Side-chain swaps in a nanobody against UPF0225 protein F945_00231

Target, UPF0225 protein F945_00231: MPIQSCPCGGAEYARCCQPLHLGQAHAVTAEQLMRSRYSAFALAQIDYIVQTTAIAQQATLDRAAITDWSQSNRWLGLEVLQTNEQLDKHHALVEFRAHYDDGQPQQHHERSYFVRLDEHWFFLDPTTTGLPTMKQPCVCGSLKKFKHCCAQYL

Starting nanobody (VHH): QWQLVESGGGLVQAGGSLRLSCTASGFTRRIYIMGWYRQTAGNEREWVAFITSSGITNYADSVKGRFTISRDNAKNTVYLQMNSLKPEDTAVYYCAASSRVHGGKRPELIQYWGQGTPVTVSS

Modelled complex:
């Protein structure tokens, strides 16, 4: 019986990202969330990618483009370069390098920001539409003003 | 090999209109985001607008309601219709493209840049 390695470079998929993709558990750190999102791109788990994006940003995601990018790449690996799980009480940073092949080898270096709401981590997508004004409620789903919460990371 | 070619820039009176075009060619991979940035002397490039491959658009607050981004997928061309132009819109306008689904508003994540087309809005 073949053991399937997790695309993120962790252990066996069944003991690494699969429980998160199946909704049996949720990421307890921003790094775990980022690794699970990488694995979701590698395995075309599109609902997971959407559901782990900041709550107010989910409806504006280009789901068709995300699906196509996920399915058209061969995903080669992931390097986590640094993490800061406490930029503040509710925010984290994960810096990583993703390797994939879209017809030729690619390397994508990114510093990604994450927000925690009610023990759940969410990716802050810097490319979404319809950001609130600085005084309106934040995209994360808290009742905090955007200015005092996620705005600095978008 | 790949190219992003801008056109349509020039001199226009305040209140006037211009239409910028950017044609993509020679890419061996799919482009998911195309858009426009602008730059004045001594400043960093400022994001203006983007359009995704599925047609979702986004605009900087300073141009919302005046500028419209659109695309013609058959020609691999993106347009920026600039109406009600102001002197503060004077800049070099750059076409930008990404083969990733993220990073359309963040210049450090843009993979492909055009050479730029100057726009001058006289008062």
């Amino acid at each position: 019986m073949p053991i399937q390695s997790c695309p993120c470079g962790g252990a066996e998929y069944a003991r690494c990202c699969q429980p998160l993709h199946l909704g049996q558990a949720h990421a307890v750190t921003a790094e775990q969330l980022m690794r699970s999102r990488y694995s979701a791109f590698a395995l075309a788990q599109i609902d997971y990618i959407v559901q782990t994006t900041a709550i107010a940003q989910q409806a504006t995601l280009d789901r068709a483009a995300i699906t196509d990018w996920s399915q058209s790449n061969r995903w080669l690996g992931l390097e986590v370069l640094q993490t800061n799980e406490q930029l503040d009480k509710h925010h984290a940073l994960v810096e990583f390098r993703a390797h994939y092949d879209d017809g030729q080898p690619q390397q994508h270096h990114e510093r990604s920001y994450f927000v925690r709401l009610d023990e759940h981590w969410f990716f802050l997508d810097p490319t979404t539409t319809g950001l609130p004004t600085m005084k309106q409620p934040c995209v994360c789903g808290s009742l905090k003003k955007f200015k005092h919460c996620c705005a600095q990371y978008l | 090999q790949w190219q992003l070619v801008e056109s349509g820039g020039g001199l226009v009176q305040a209140g006037g209109s211009l239409r910028l075009s950017c044609t993509a060619s020679g890419f061996t991979r799919r482009i998911y985001i195309m858009g426009w940035y602008r730059q004045t002397a001594g400043n960093e490039r400022e994001w203006v607008a983007f359009i995704t491959s599925s047609g979702i658009t986004n605009y900087a607050d300073s141009v919302k309601g005046r500028f419209t981004i659109s695309r013609d997928n058959a020609k691999n061309t993106v347009y920026l219709q600039m109406n009600s132009l102001k002197p503060e819109d004077t800049a070099v306008y750059y076409c930008a493209a990404s083969s990733r689904v993220h990073g359309g508003k963040r210049p450090e994540l843009i993979q492909y840049w055009g050479q730029g087309t100057p726009v001058t809005v006289s008062s």

The starting model placed the binder's CDR1 against a target helix bearing A65, D68 and W69, and against the target's loop residue D102. CDR2 met target D62 and the T127 to T129 loop, while CDR3 reached from the helix to target strand residues such as H108 and F123. All structures and outcomes here were computed, and none was measured in an assay. Numbering is sequential along each chain, not by an antibody scheme. Swaps always refer to the binder, and "the parent" means the best design at that point.

1. In the R100V mutant, the predicted interaction with the target was strengthened. This CDR3 arginine had rested on target W69 and H108 and hydrogen-bonded to target Y100, H108 and the Q107 backbone. Valine kept only the packing, while binder R29 took over the bond to target Y100. A compact hydrophobic group probably suited the two rings better than a long, charged one. R100V was carried forward.

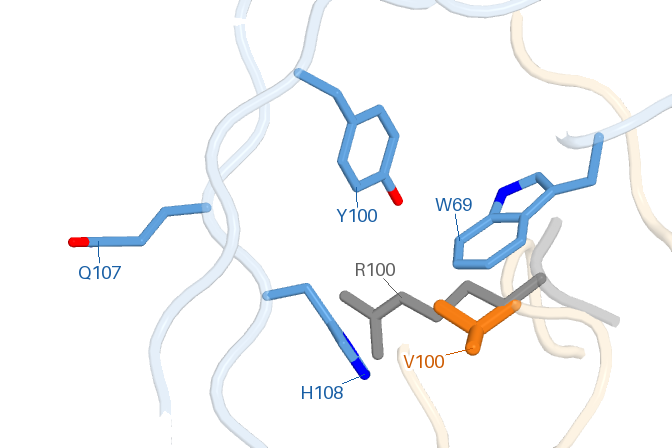
R100V beside target W69, Y100, Q107 and H108, with the old side chain gray, the new one orange and the target's residues blue. The close-ups each come from a single predicted structure, whose polar contacts are dashed; the text follows the consensus of the predictions, so the two can differ.

2. With R30N and Y32V in CDR1, computed affinity fell far below the parent's. R30 had formed a salt bridge with target D68, and Y32 had lain along target A65, D68 and W69, adding hydrogen bonds to that helix. The mutant could not be placed reliably. The shorter side chains presumably lost this grip, though their separate effects were unknown.

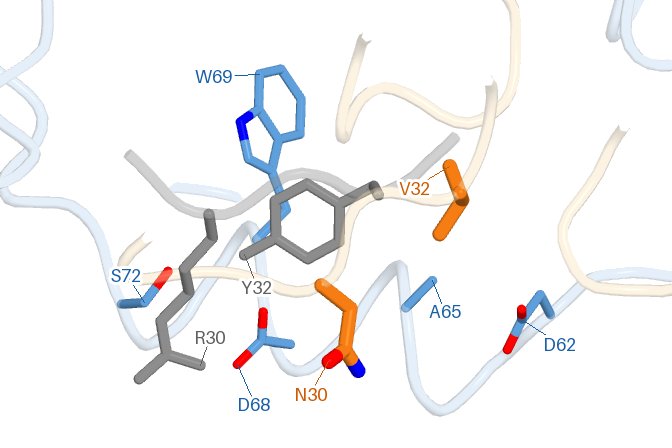
Y32V and R30N with target D62, A65, D68, W69 and S72.

3. For T52H and T57K in CDR2, the result was a large loss of predicted binding. T52 had hydrogen-bonded to target D62, whereas T57 had only grazed target T129. No trustworthy pose emerged. A histidine ring may have been too bulky beside D62, but the added lysine could also have contributed.

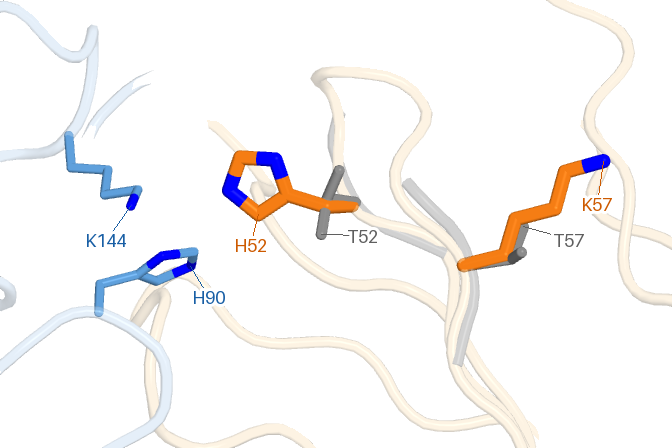
T52H and T57K, with the parent laid onto the mutant's pose and target H90 and K144 drawn.

4. Once the binder acquired N58H and H102F, the modelled complex was about as stable as before. In CDR2, H58 traded asparagine's hydrogen bond to the target T128 backbone for one to T129. In CDR3, F102 kept contact with target W69 and reached F41, but gave up histidine's bond to target E110 and its packing there and on F123 and P126. Gains and losses may have cancelled, and the parent stayed.

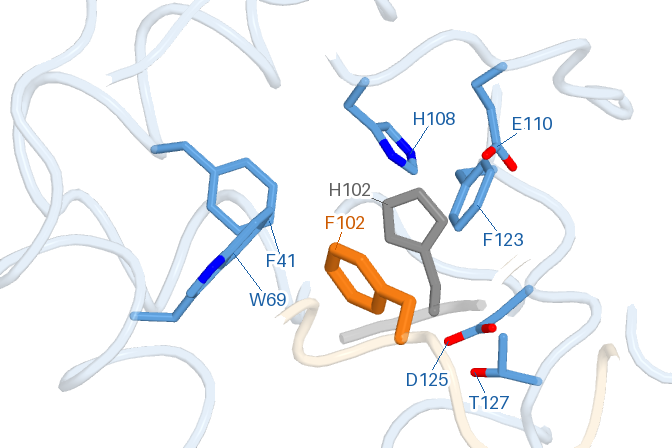
H102F among target residues including F41, W69, H108, E110 and F123.

5. In the mutant carrying R30G, G104L and R106Y, the predicted interaction was greatly weakened. Glycine removed the CDR1 salt bridge to target D68. In CDR3, leucine added bulk where G104 had just brushed target T127, and tyrosine replaced an arginine that had touched target Y113 and bonded to the target R111 backbone. Without a dependable pose, no one swap could be blamed.

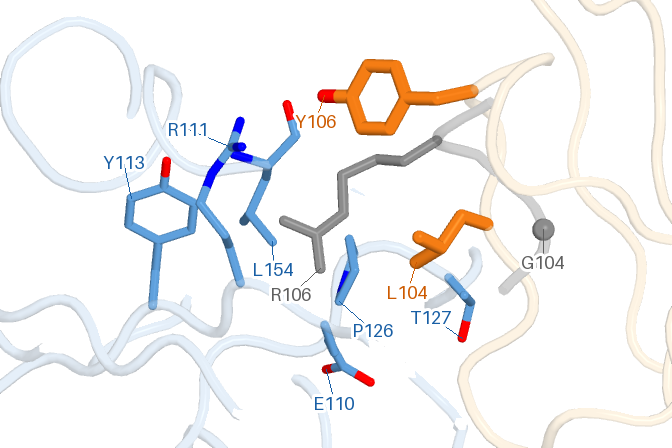
R106Y and G104L with target E110, R111, Y113, P126, T127 and L154.

6. In silico, the affinity of the R29L and F50V mutant declined steeply from the parent's. R29 in CDR1 had made a salt bridge to target D102 and hydrogen bonds to target Y100 and Q106, none of which a leucine side chain can form. F50 in CDR2 had leaned on target T127. The new pose was uncertain, and either the lost polar contacts or the lost ring could have mattered.

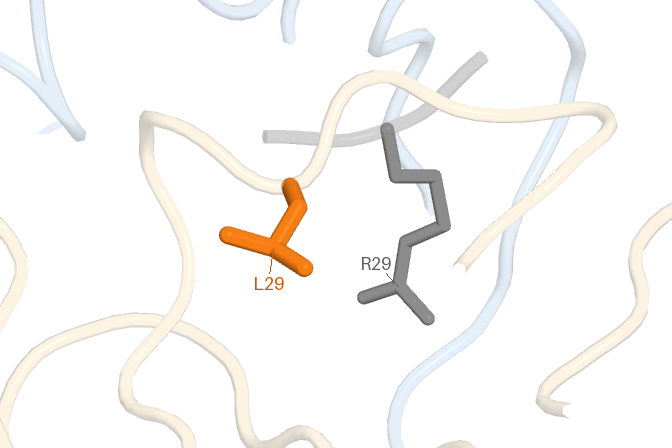
R29L, with the parent laid onto the mutant's pose.

7. For N58T and Q111S, the result was a gain in predicted binding. T58 stayed against target T129 but dropped the hydrogen bond to the T128 backbone, suggesting that this bond was dispensable. In CDR3, Q111 had only skimmed target H108, and serine made no lasting contact. Binder R29 gained target Q104 and lost its bond to Y100. These contacts did not clearly explain the gain. Both swaps were carried forward.

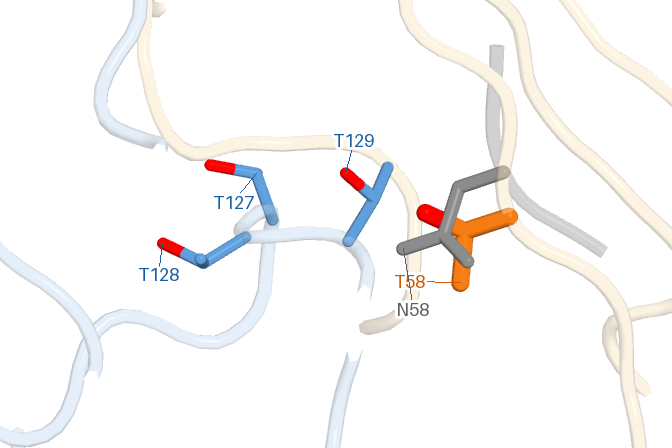
N58T next to target T127, T128 and T129.

8. With S53I and the reversal T58N, the modelled complex became less stable. N58 recovered its bond to the target T128 backbone, while CDR2 position 53 remained at the fringe of target A65. Together with the previous mutant, this hinted that threonine suited position 58 better, although neither comparison isolated it. The parent kept S53 and T58.

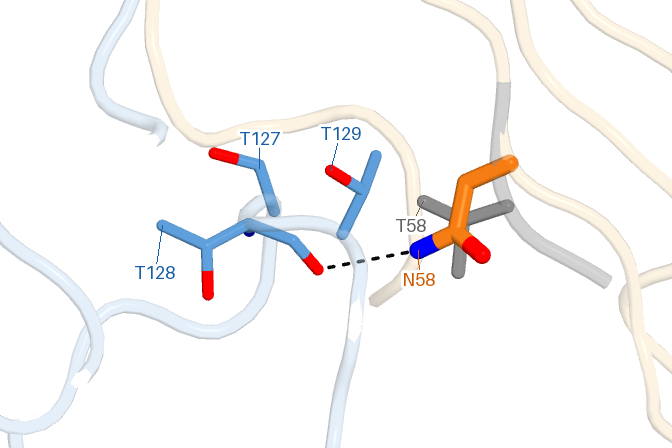
T58N next to target T127, T128 and T129.

9. In the Y32R, S99R and R106K mutant, the predicted interaction was much weaker. Y32 had covered the target helix, the backbone of S99 in CDR3 had bonded to target W69, and R106 had contacted target Y113 and the Y153 backbone. No reliable arrangement was found. Two long, positive side chains may have been hard to accommodate around W69, though R106K could not be excluded.

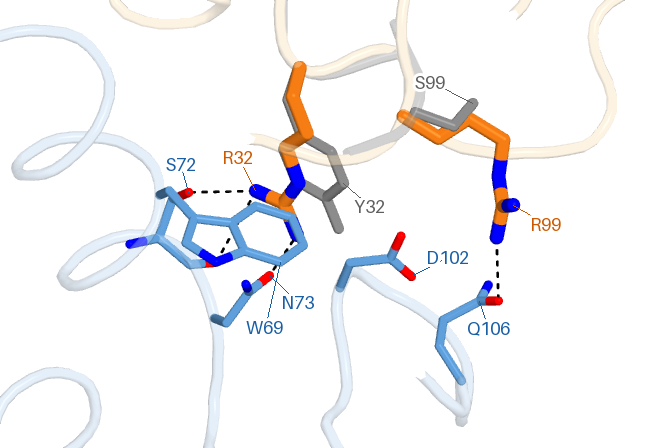
Y32R and S99R, with the parent laid onto the mutant's pose and target W69, S72, N73, D102 and Q106 drawn.

10. With R30K, P107D and the reversal S111Q, computed affinity improved over the parent. K30 kept the salt bridge to target D68 with less packing, and CDR3 positions 107 and 111 had no persistent target contact before or after. The pose shifted: binder H102 gained a hydrogen bond to target R37 and packing against F41, and binder R29 regained target Y100, while some other CDR1 contacts lapsed. The benefit may have come from this reseating, which could not be traced to one swap. All three were carried forward.

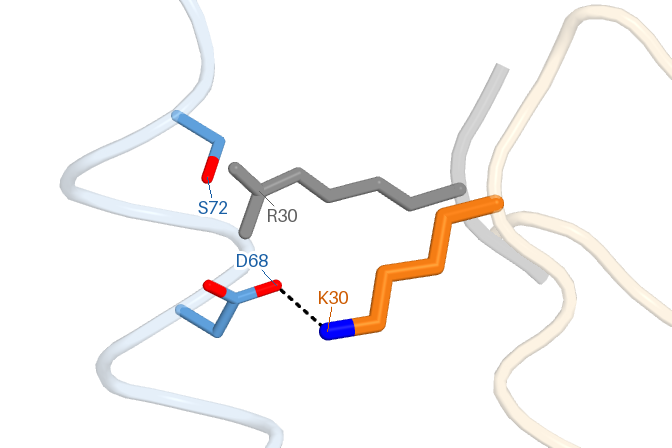
R30K with target D68 and S72.

11. For G104I alone, the result was a large loss of predicted binding. The glycine had sat close to target E110 through Y113, P126 and Y153, touching each only lightly. Isoleucine lay against target H108 instead, and packing was lost between binder H102 and target E110 and between binder K105 and target Y113. The loop probably needed glycine's small size or backbone freedom to settle against this strand.

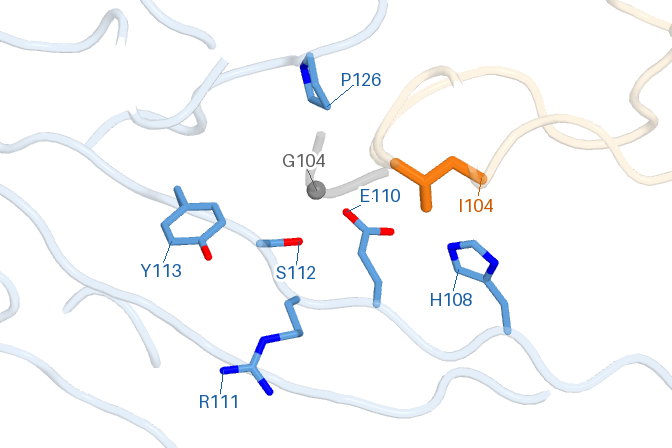
G104I with target H108, E110, R111, S112, Y113 and P126.

12. When the binder took on R29K, K30P and K105N, the modelled complex was less stable. K29 preserved the salt bridge to target D102 but lost target Y100 and Q106, which arginine's broader head group had reached. P30 could not pair with target D68. In CDR3, N105 gave up lysine's packing on target Y113, Y153 and L154 and its bond to the Q152 backbone. Each swap removed contacts, so the cost may have been shared.

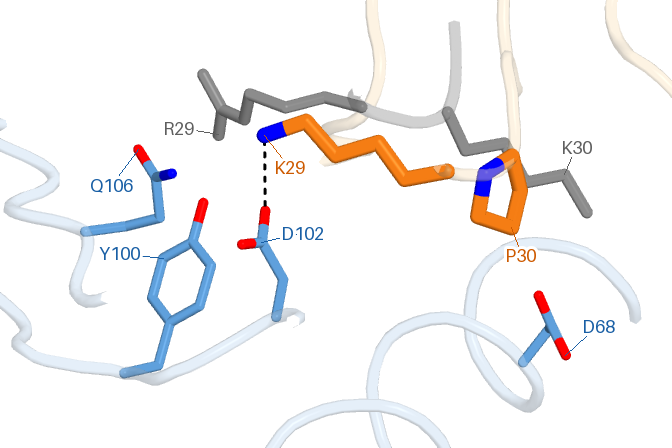
R29K and K30P with target D68, Y100, D102 and Q106.

13. In the V100G mutant, the predicted interaction was weakened. Valine's packing against target W69 and H108 dwindled to a glancing contact with W69, and new backbone hydrogen bonds elsewhere did not make up for it. Since valine outranked both arginine and glycine, the position appeared to favor modest hydrophobic bulk.

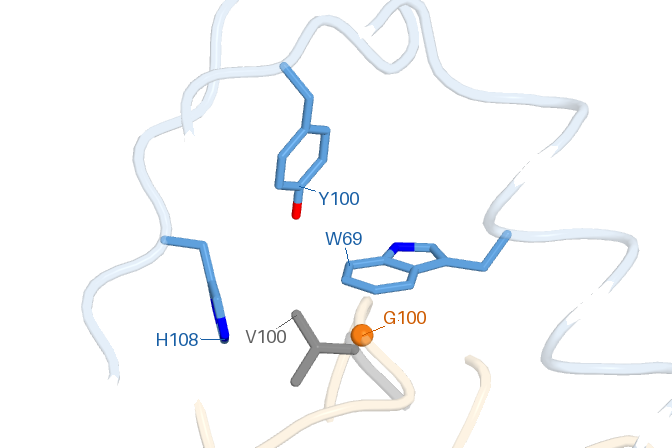
V100G with target W69, Y100 and H108.

14. In silico, the G103H and G104R mutant's affinity dropped far below the parent's. Both glycines had lightly touched the surface around target E110 and P126. H103 now met target F41 and E110, and R104 met target H108 and E110, but binder H102 lost its packing on E110 and binder K105 lost target L154. As with G104I, added bulk seemed to unseat the neighboring residues despite making contacts of its own.

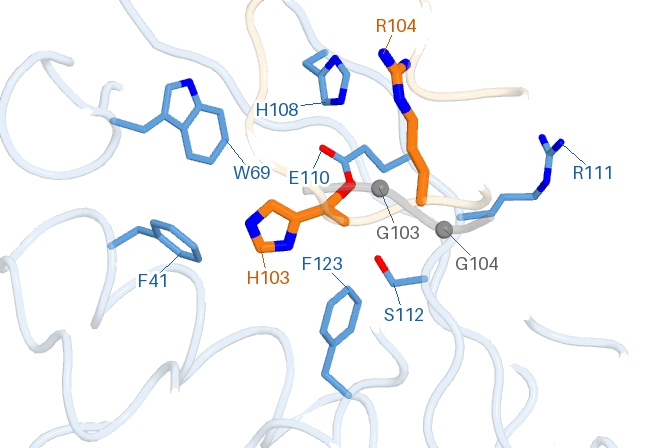
G104R and G103H among target residues including F41, H108, E110, S112 and F123.

15. For V101A, H102I and G103S in CDR3, predicted binding showed a loss relative to the parent. A101 held target A65 and W69 but no longer reached I66. I102 retained packing on target F41, W69 and F123 but lacked histidine's hydrogen bonds to target R37 and E110, and S103 made only faint contacts. The missing polar bonds and thinner helix contact were both plausible causes.

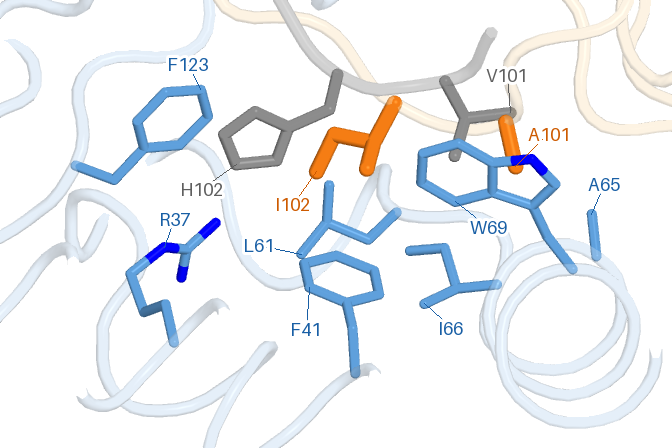
H102I and V101A among target residues including R37, F41, A65, I66, W69 and F123.

16. With T52S, V101F and L109D, the modelled complex was far less stable. S52 kept the hydrogen bond to target D62, and F101 added D62 to valine's helix contacts, but binder H102 lost target R37 and F41. In CDR3, D109 abandoned leucine's packing on target P126 and T127. The larger ring may have displaced the loop, and a carboxylate was probably a poor substitute for leucine. The parent stayed.

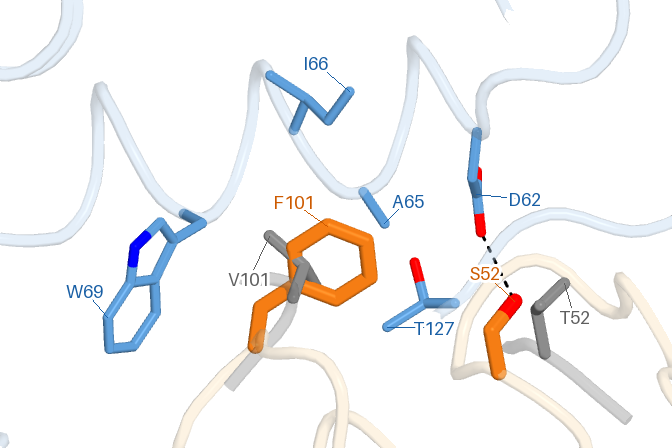
V101F and T52S with target D62, A65, I66, W69 and T127.

The best design overall was mutant 10, which differed from the start by R30K, N58T, R100V and P107D. It had a confidently modelled interface and was predicted to bind far better than the start.

Final sequence: QWQLVESGGGLVQAGGSLRLSCTASGFTRKIYIMGWYRQTAGNEREWVAFITSSGITTYADSVKGRFTISRDNAKNTVYLQMNSLKPEDTAVYYCAASSVVHGGKRDELIQYWGQGTPVTVSS

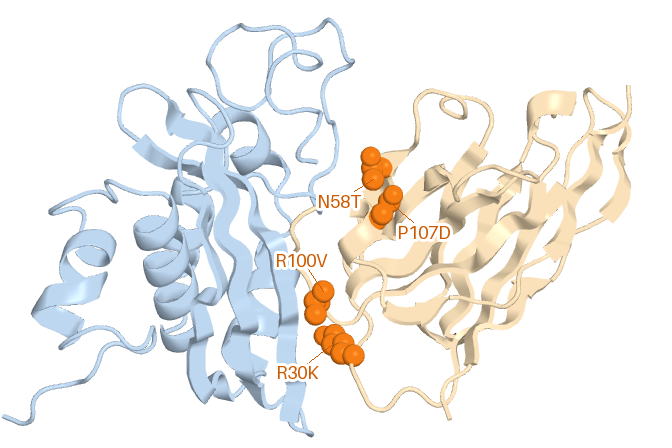
The whole final complex, with the target pale blue, the binder pale orange and the side chains that differ from the start as orange spheres.

Against this target, the predictions favored a binder that gathered Y32, V100, V101 and H102 around target W69. That meant an aromatic at 32, compact hydrophobics at 100 and 101, and at 102 a ring able to pack while hydrogen-bonding to target R37 and E110, although phenylalanine was tolerated in one earlier double mutant.

Around that core, they favored polar partners for the target's aspartates: binder R29 for D102, a positive residue at 30 for D68, and small hydroxyl side chains at 52 and 54 for D62. Binder I33, I56, T58 and L109 covered the target's P126 to T129 loop, and the long side chain of binder K105 reached the target's C-terminal residues. Many of these preferences rested on modelled contacts or combined swaps, with only positions 100 and 104 tested alone.

The predictions argued most clearly against bulk at binder G104. They also disfavored stripping position 100 to glycine, and combinations that removed Y32 or a CDR1 salt bridge. An extra hydrogen bond or a larger side chain was no guarantee of better predicted binding.